Reshaping a minibinder for an archaeal AbrB-family protein

The target was a protein from a Nitrososphaerota archaeon, containing a DNA-binding domain of the AbrB/MazE/SpoVT family. The binding site spread mostly over strands and loops, mixing charged side chains with serines and exposed hydrophobic residues.

Target sequence: MTNEVLLETTVLSRGERTTVPQRVKELLKLRSTPGKLTKLLWTQEGDEIVVTRGTPQSSFMKTLLSSDGTAAVPKHVREALKLKWTPDKAERILWIQKGNKIIVARYTEVESHILA

Starting minibinder, 90 residues: HKMTREELIEKIIDITKKEDKLEGILFNIDQIEEELKKAKHEAESAGDKKEAKKVNKKLEKAQDLYGAINDIYVEYSIELGEAKQALKAL

A model of the two together, with the target as the first chain:
């Protein structure tokens, strides 16, 4: 049985972005480089959305870690997790450590059952 | 129509150029957002609510543009991955 640890919840913000938790940045060893934004790689492994550090050679769903510590959530990921930003609704994202992987999921009362 | 090796290589080069251009645009918008956040903070600190509101509208437009450009950027990264996989299959 693989251990799963809830690291943090964040909100989907204007511009389809969410804060990348500090603990996730530490686990993925993300750093700001002057003149260049670090890349995140988003992959779907079965029913799970996995986030890893991107490289210059990465191709699939990659986004940039912005100066304010946020990252855009790819449209495909937003669709898979049923995430939509509106001015009056702050949908939430769970950041979960599962072994050596970082998983993201939609926060709902039902989906919070995947943690314990 | 099945693409030749040469056609796939040219597609990969083309997509890479487009992706790099969009990445530069996203970097520039990120810098503009930081400048607008500073201007908003300065206007708020000065008690200039009219200027703060004006700057905040510009910030919101930049954030919306960032999101729209990012969706296009991600589509190119998907196309790039598919083209690379197709080339390996030859």
């Amino acid at each position: 049985m693989t251990n799963e640890v809830l690291l943090e919840t964040t909100v989907l913000s204007r511009g389809e972005r969410t804060t990348v938790p500090q603990r996730v940045k530490e686990l993925l060893k993300l750093r700001s480089t002057p003149g260049k934004l670090t890349k995140l790689l988003w992959t779907q492994e079965g029913d799970e959305i996995v986030v890893t550090r991107g490289t210059p050679q990465s191709s699939f769903m990659k986004t940039l870690l912005s100066s304010d510590g946020t990252a855009a959530v790819p449209k495909h990921v937003r669709e898979a997790l049923k995430l939509k930003w509106t001015p009056d609704k702050a949908e939430r994202i769970l950041w979960i450590q599962k072994g050596n992987k970082i998983i993201v999921a939609r926060y709902t009362e039902v989906e919070s059952h995947i943690l314990a | 129509h099945k693409m030749t090796r040469e056609e796939l290589i040219e597609k990969i080069i083309d997509i890479t150029k487009k992706e790099d251009k969009l990445e530069g645009i996203l970097f520039n918008i990120d810098q503009i957002e930081e400048e607008l956040k500073k201007a908003k903070h300065e206007a708020e600190s000065a008690g200039d609510k009219k200027e703060a509101k004006k700057v905040n509208k510009k910030l919101e437009k930049a954030q919306d543009l960032y999101g729209a450009i990012n969706d296009i950027y991600v589509e190119y990264s998907i196309e790039l991955g598919e083209a690379k996989q197709a080339l390996k299959a030859l």

Two binder helices met this surface. Helix 1 lay against target L37, K39, K62, L64 and the S66 to D68 loop. Helix 2 ran from target R14 and R17, past A72 and P74, to the target's Q57 to L64 stretch.

Every structure and binding verdict here was computed, and none was measured. A script made each variant from the best design so far, called the working design. Below, residues belong to the binder unless marked as the target's.

1. The first variant was F27P+Q63D. In helix 1, F27 had rested against target G35 and L37, and in helix 2, Q63 had leaned on target R14. The swaps greatly loosened the predicted grip and were discarded. P27 touched target L37 and L64, and D63 added a salt bridge to target R17, but D30 and E34 stopped packing against target S67. Proline lacks the backbone NH that a helix needs, making it the likelier culprit, though neither swap was tested alone.

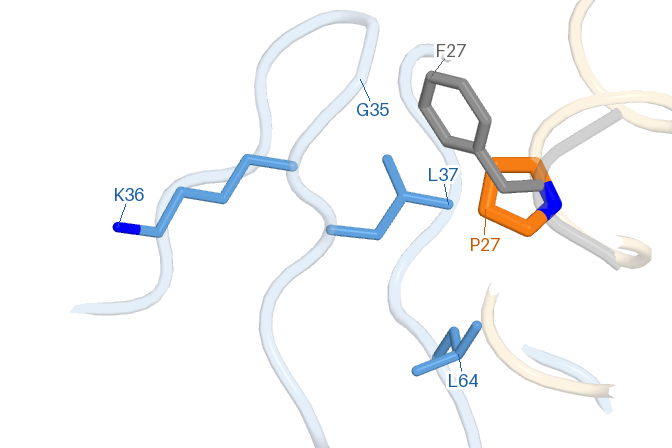
F27P beside target G35, K36, L37 and L64, with the old side chain in gray, the new one in orange and target residues in blue. Here and below, any dashes link polar atoms that lie close in one sampled model; the text follows the consensus of the predictions, so the two can differ.

2. E34A+K37M changed neighbors on helix 1. E34 had touched target S67 while sitting near the like charge of target D68, with which K37 formed a salt bridge. Predicted binding was on par with the working design, which stayed in place. A34 only grazed target S67, and M37 made no lasting contact. Removing a repulsion and an attraction together may have canceled out, or neither mattered much.

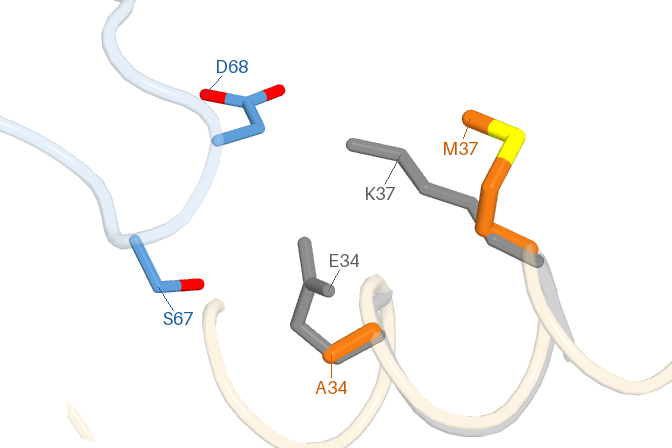
E34A+K37M beside target S67 and D68.

3. E19K+L80M replaced a helix 1 glutamate paired with target K62 and a helix 2 leucine resting on target S59. The computed call was much weaker binding, and the variant was dropped. No reliable bound arrangement emerged, so its contacts could not be read. A plausible cause was that K19 turned attraction to target K62 into repulsion, although M80 may have contributed.

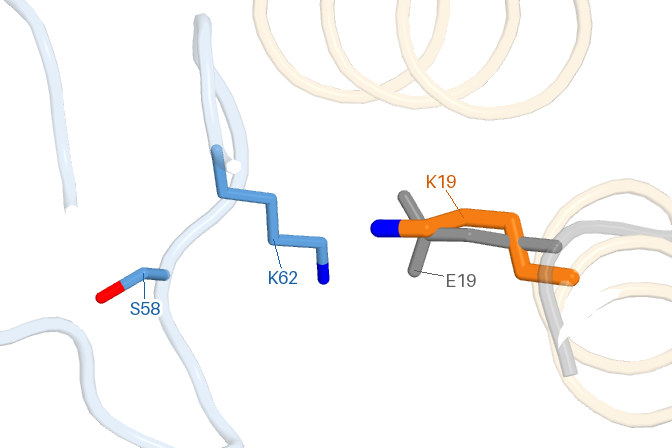
E19K, overlaid on the earlier design's pose, with target S58 and K62.

4. D64F+Y66E altered helix 2, where D64 had formed a salt bridge with target R14, and Y66 had lain against target R17 and hydrogen-bonded to target S66. The predicted binding verdict was unfavorable, so neither swap was kept. F64 found no steady partner, while E66 retained the hydrogen bond and paired with target R17. That new salt bridge apparently could not make up for losing the old one, the aromatic ring at 66, or both.

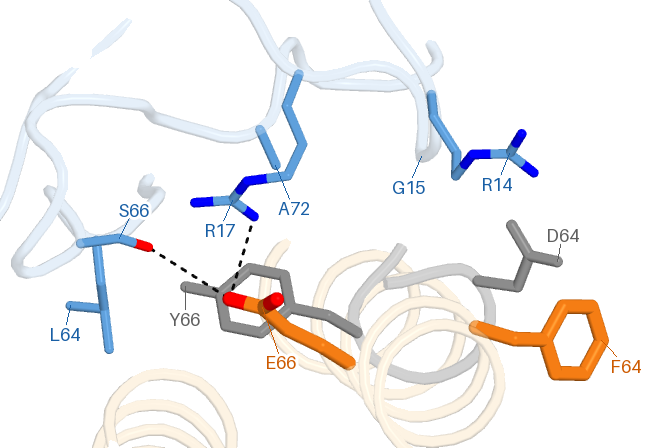
D64F+Y66E among target R14, G15, R17, L64, S66 and A72.

5. D64E+V74T lengthened the acid facing target R14 and changed a helix 2 valine nestled against target M61 and P74. The modelled complex bound more tightly, and this became the working design. E64 kept the salt bridge and also packed against the arginine. T74 preserved valine's contacts while adding a hydrogen bond to the backbone of target K62. Threonine has nearly valine's shape but carries a hydroxyl, so each swap added an interaction while keeping the old ones. Either could explain the gain.

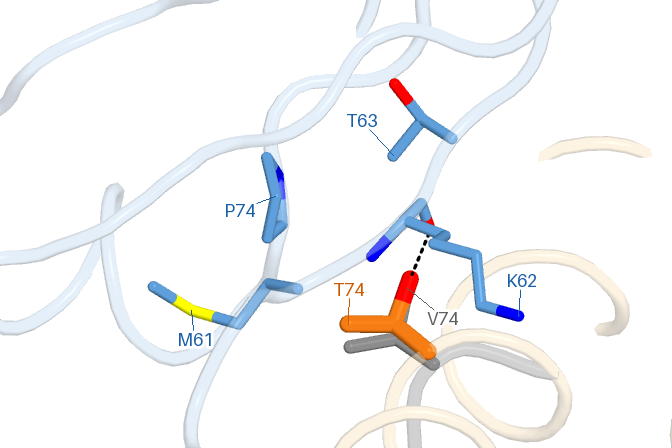
V74T with target M61, K62, T63 and P74.

6. Y66W+D71Q enlarged the ring beside target R17 and S66 and neutralized a helix 2 aspartate that had paired with target R78. With these swaps, the complex was expected to form more readily, and both were carried forward. W66 spanned target R17, L64 and S66, and Q71 hydrogen-bonded to the backbone of target V73 and K75. N70 gained a hydrogen bond to the backbone of target L64, while contacts with target H76 disappeared. Broader packing and the backbone bonds probably outweighed the losses, though each swap's share was unknown.

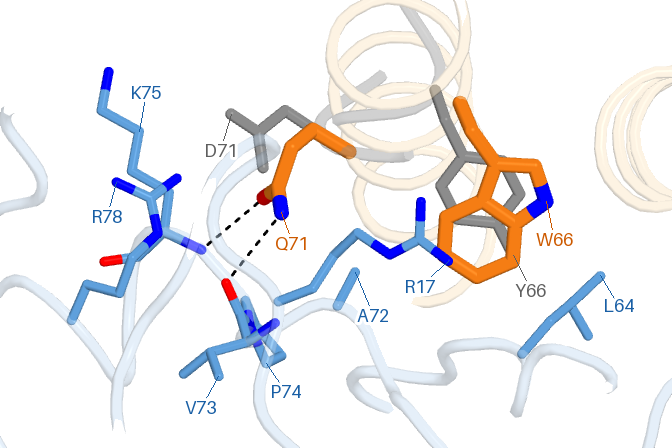
Y66W+D71Q with target R17, L64, A72 to K75, and R78.

7. In K37A+N70I, the helix 1 lysine had paired with target D68, and the helix 2 asparagine had touched target T63 and A72 and bonded to the backbone of target L64. The predicted grip loosened sharply, and the variant was set aside. It could not be placed on the target with confidence. Since K37 had been replaced without net harm in variant 2, suspicion fell on isoleucine, whose branched, greasy side chain may have fitted poorly so near the target's backbone.

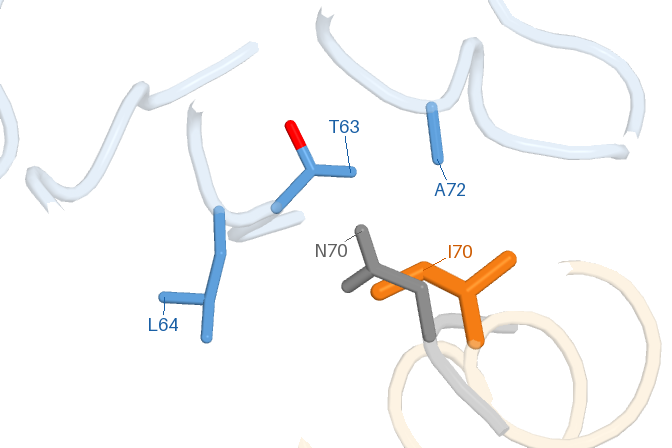
N70I, overlaid on the earlier design's pose, with target T63, L64 and A72.

8. F27Y added a hydroxyl to the helix 1 ring lying across target G35, K36 and L37. Binding was predicted to roughly match the working design, so F27 stayed. Y27 covered the same loop residues and made no new hydrogen bond to the target. The ring seemed to supply the contact, leaving the hydroxyl little to do.

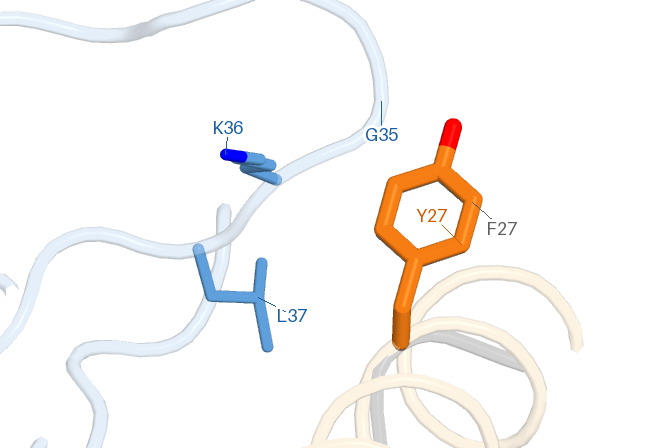
F27Y against target G35, K36 and L37.

9. D30S+E34D shortened two helix 1 side chains. D30 had fitted against target L37, S66 and S67, hydrogen-bonding to both the side chain and backbone of the last. E34 had also bonded to target S67, close to target D68. The computed call was weaker binding, and the pair was rejected. S30 still hydrogen-bonded to the loop but lost aspartate's packing, while D34 kept its bond and escaped the nearby like charge. Serine may have been too small to fill the space.

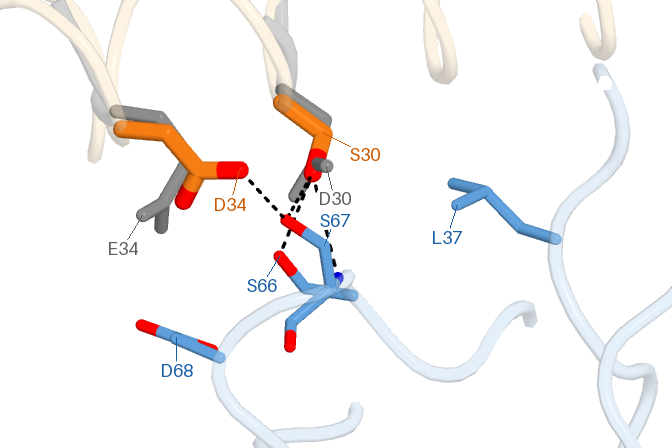
D30S+E34D with target L37, S66, S67 and D68.

10. D30V changed only that aspartate, with its packing against the loop and its hydrogen bonds to target S67. The modelled verdict on binding was unfavorable, and D30 remained. V30 touched just target S66, and its side chain could form no hydrogen bonds. Together with the serine variant, this suggested that position 30 needed both polar atoms and enough bulk to fit snugly.

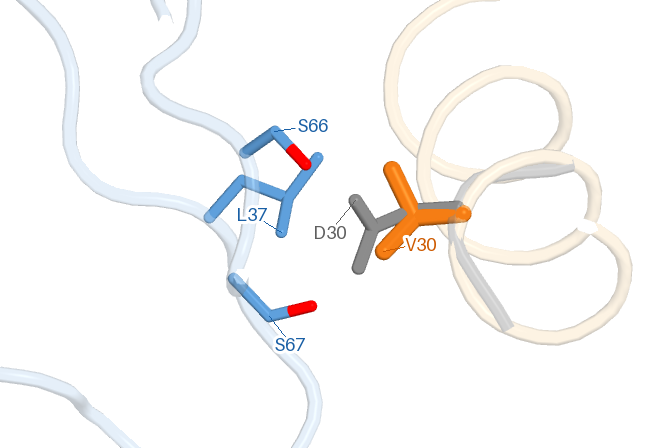
D30V with target L37, S66 and S67.

11. E33Q+E34A removed two helix 1 acids near target D68. E33 had formed a salt bridge with target R17, and E34 a hydrogen bond with target S67. The modelled complex bound about as tightly as before, leaving the working design unchanged. Q33 merely brushed target S66 and A34 had no stable contact, while D30 gained a hydrogen bond to target S66. Relief from repulsion may have balanced the lost attractions.

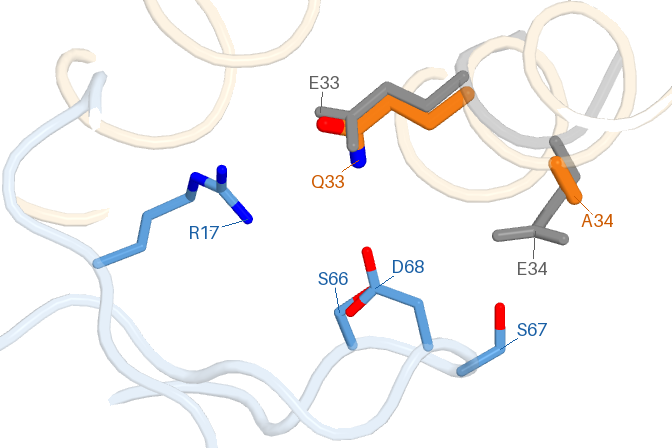
E33Q+E34A with target R17, S66, S67 and D68.

12. E23R+E60G replaced a glutamate on each helix. E23 had paired with target K39, while E60 had both packed and paired with target R14. The complex was expected to form far less readily, and the swaps were dropped. No trustworthy pose was found. Arginine may have repelled target K39, and glycine both removed a partner for target R14 and could have destabilized helix 2. Their effects could not be separated.

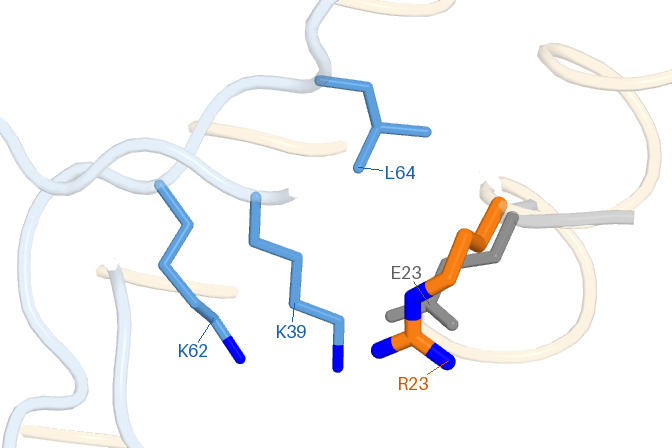
E23R, overlaid on the earlier design's pose, with target K39, K62 and L64.

13. Q63E+W66Y changed a helix 2 glutamine that skimmed target R14, G15 and R17, along with the tryptophan covering target R17, L64 and S66. The predicted grip loosened, so the working design stood. E63 formed a salt bridge with target R14. Y66 touched target R17 and bonded to target S66 but no longer packed against target L64, and N70 and Q71 each lost a bond to the target's backbone. This fitted a preference for the larger ring, although a cost from the acid at 63 remained possible.

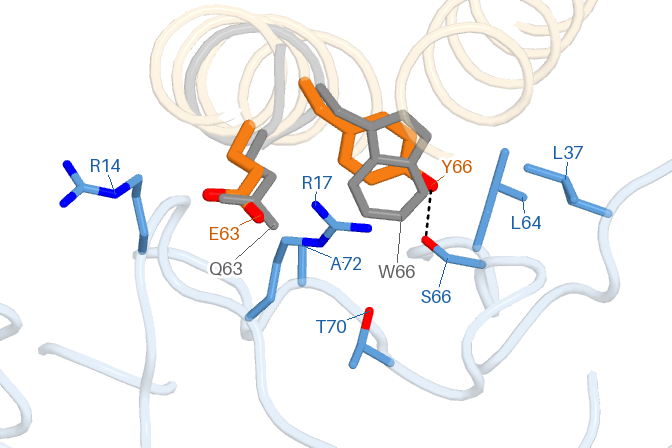
Q63E+W66Y among target R14, R17, L37, L64, S66, T70 and A72.

14. N70S trimmed the helix 2 asparagine that touched target T63 and A72 and hydrogen-bonded to the backbone of target L64. The variant was predicted to bind more strongly and became the working design. S70 lost that bond and made only glancing contact, so its own interactions did not explain the gain. Elsewhere, E23 settled against target L64, and Q63 gained a backbone hydrogen bond with target R17. A smaller residue may have let the helices seat better, which would also fit the isoleucine result.

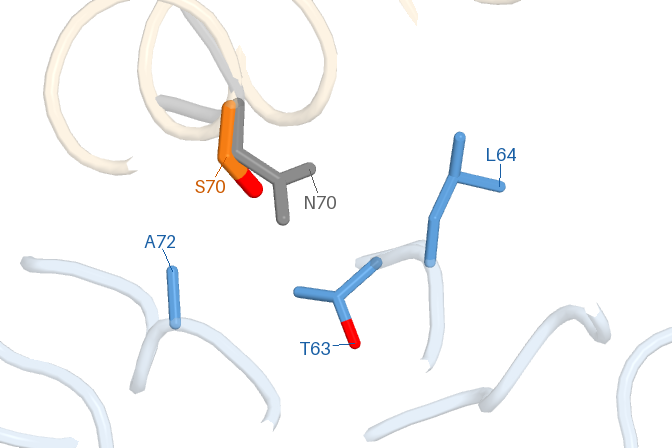
N70S with target T63, L64 and A72.

15. E23T+E33K altered helix 1, where E23 had paired with target K39 and touched target L64, and E33 had paired with target R17 near target D68. The computed call was weakened binding, and neither swap was adopted. T23 kept the leucine contact but lost the salt bridge. K33 bonded to target S66 and D68, yet placed positive charge beside target R17, against which W66 no longer packed. L26 and D30 also lost some packing. The missing salt bridges, the new repulsion or both could have been responsible.

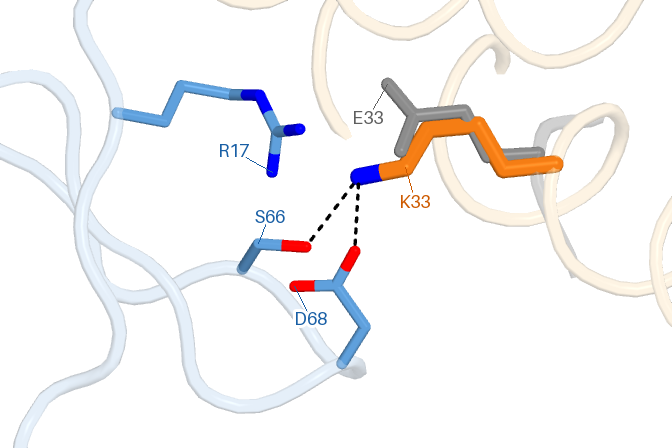
E33K with target R17, S66 and D68.

16. E19K+E60F replaced the helix 1 partner of target K62 and a helix 2 partner of target R14. The complex was predicted to form much less readily, and the variant was discarded. Its position on the target was too uncertain to assign contacts. The result echoed variants 3 and 12, suggesting that acids facing these basic residues mattered, though neither position was ever changed alone.

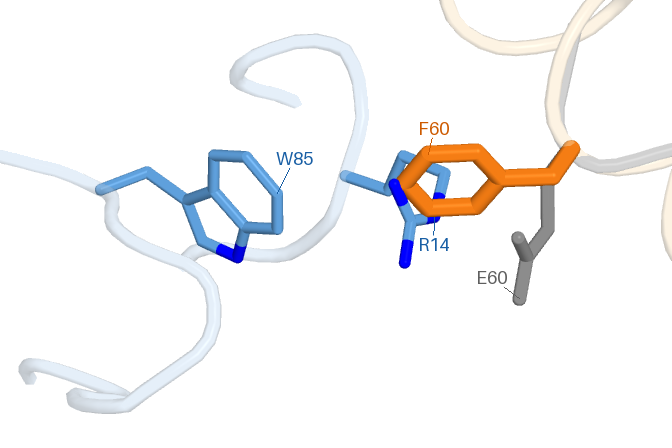
E60F, overlaid on the earlier design's pose, with target R14 and W85.

The best design overall was variant 14, which carried D64E+Y66W+N70S+D71Q+V74T, all in helix 2. It was predicted to bind far better than the starting design, and its interface was modelled with confidence.

Final sequence: HKMTREELIEKIIDITKKEDKLEGILFNIDQIEEELKKAKHEAESAGDKKEAKKVNKKLEKAQELWGAISQIYTEYSIELGEAKQALKAL

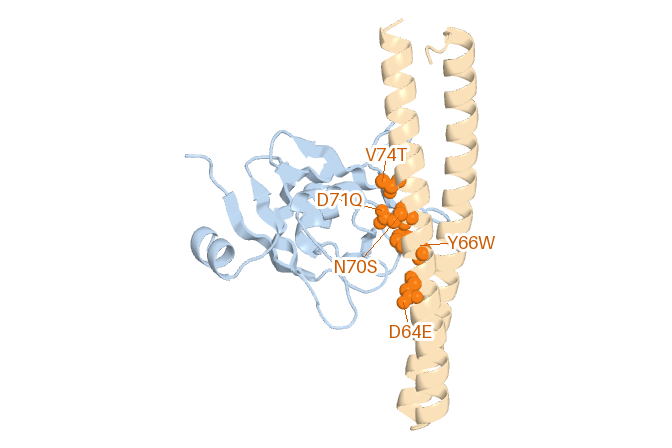
The whole final complex, with the target in pale blue, the binder in pale orange and side chains that differ from the start as orange spheres.

For this target, the predictions favored acids opposite the basic residues: E19 for target K62, E23 for target K39, and E60 and E64 for target R14. They also favored packing from aromatic rings, with phenylalanine or tyrosine at 27 over the target's G35 to L37 loop and tryptophan at 66 reaching from target R17 to L64. Q71 and T74 supplied neutral polar groups that bonded to the target's backbone. Much of this evidence came from paired swaps. Single swaps gave clearer support to aspartate at 30, against target S67, and to a small serine at 70. L26, Y73, S77 and I78 also lined the interface but were never varied.

The predictions tolerated neutral replacements at 33, 34 and 37 in the pairs tried. They disfavored variants with positive charge at 19, 23 or 33, proline at 27, serine or valine at 30, an acid at 63, isoleucine at 70, or no acid at 60 or 64. Several disfavored variants gained a salt bridge, so a new charge pair was a poor guide by itself, particularly when packing was lost along with it.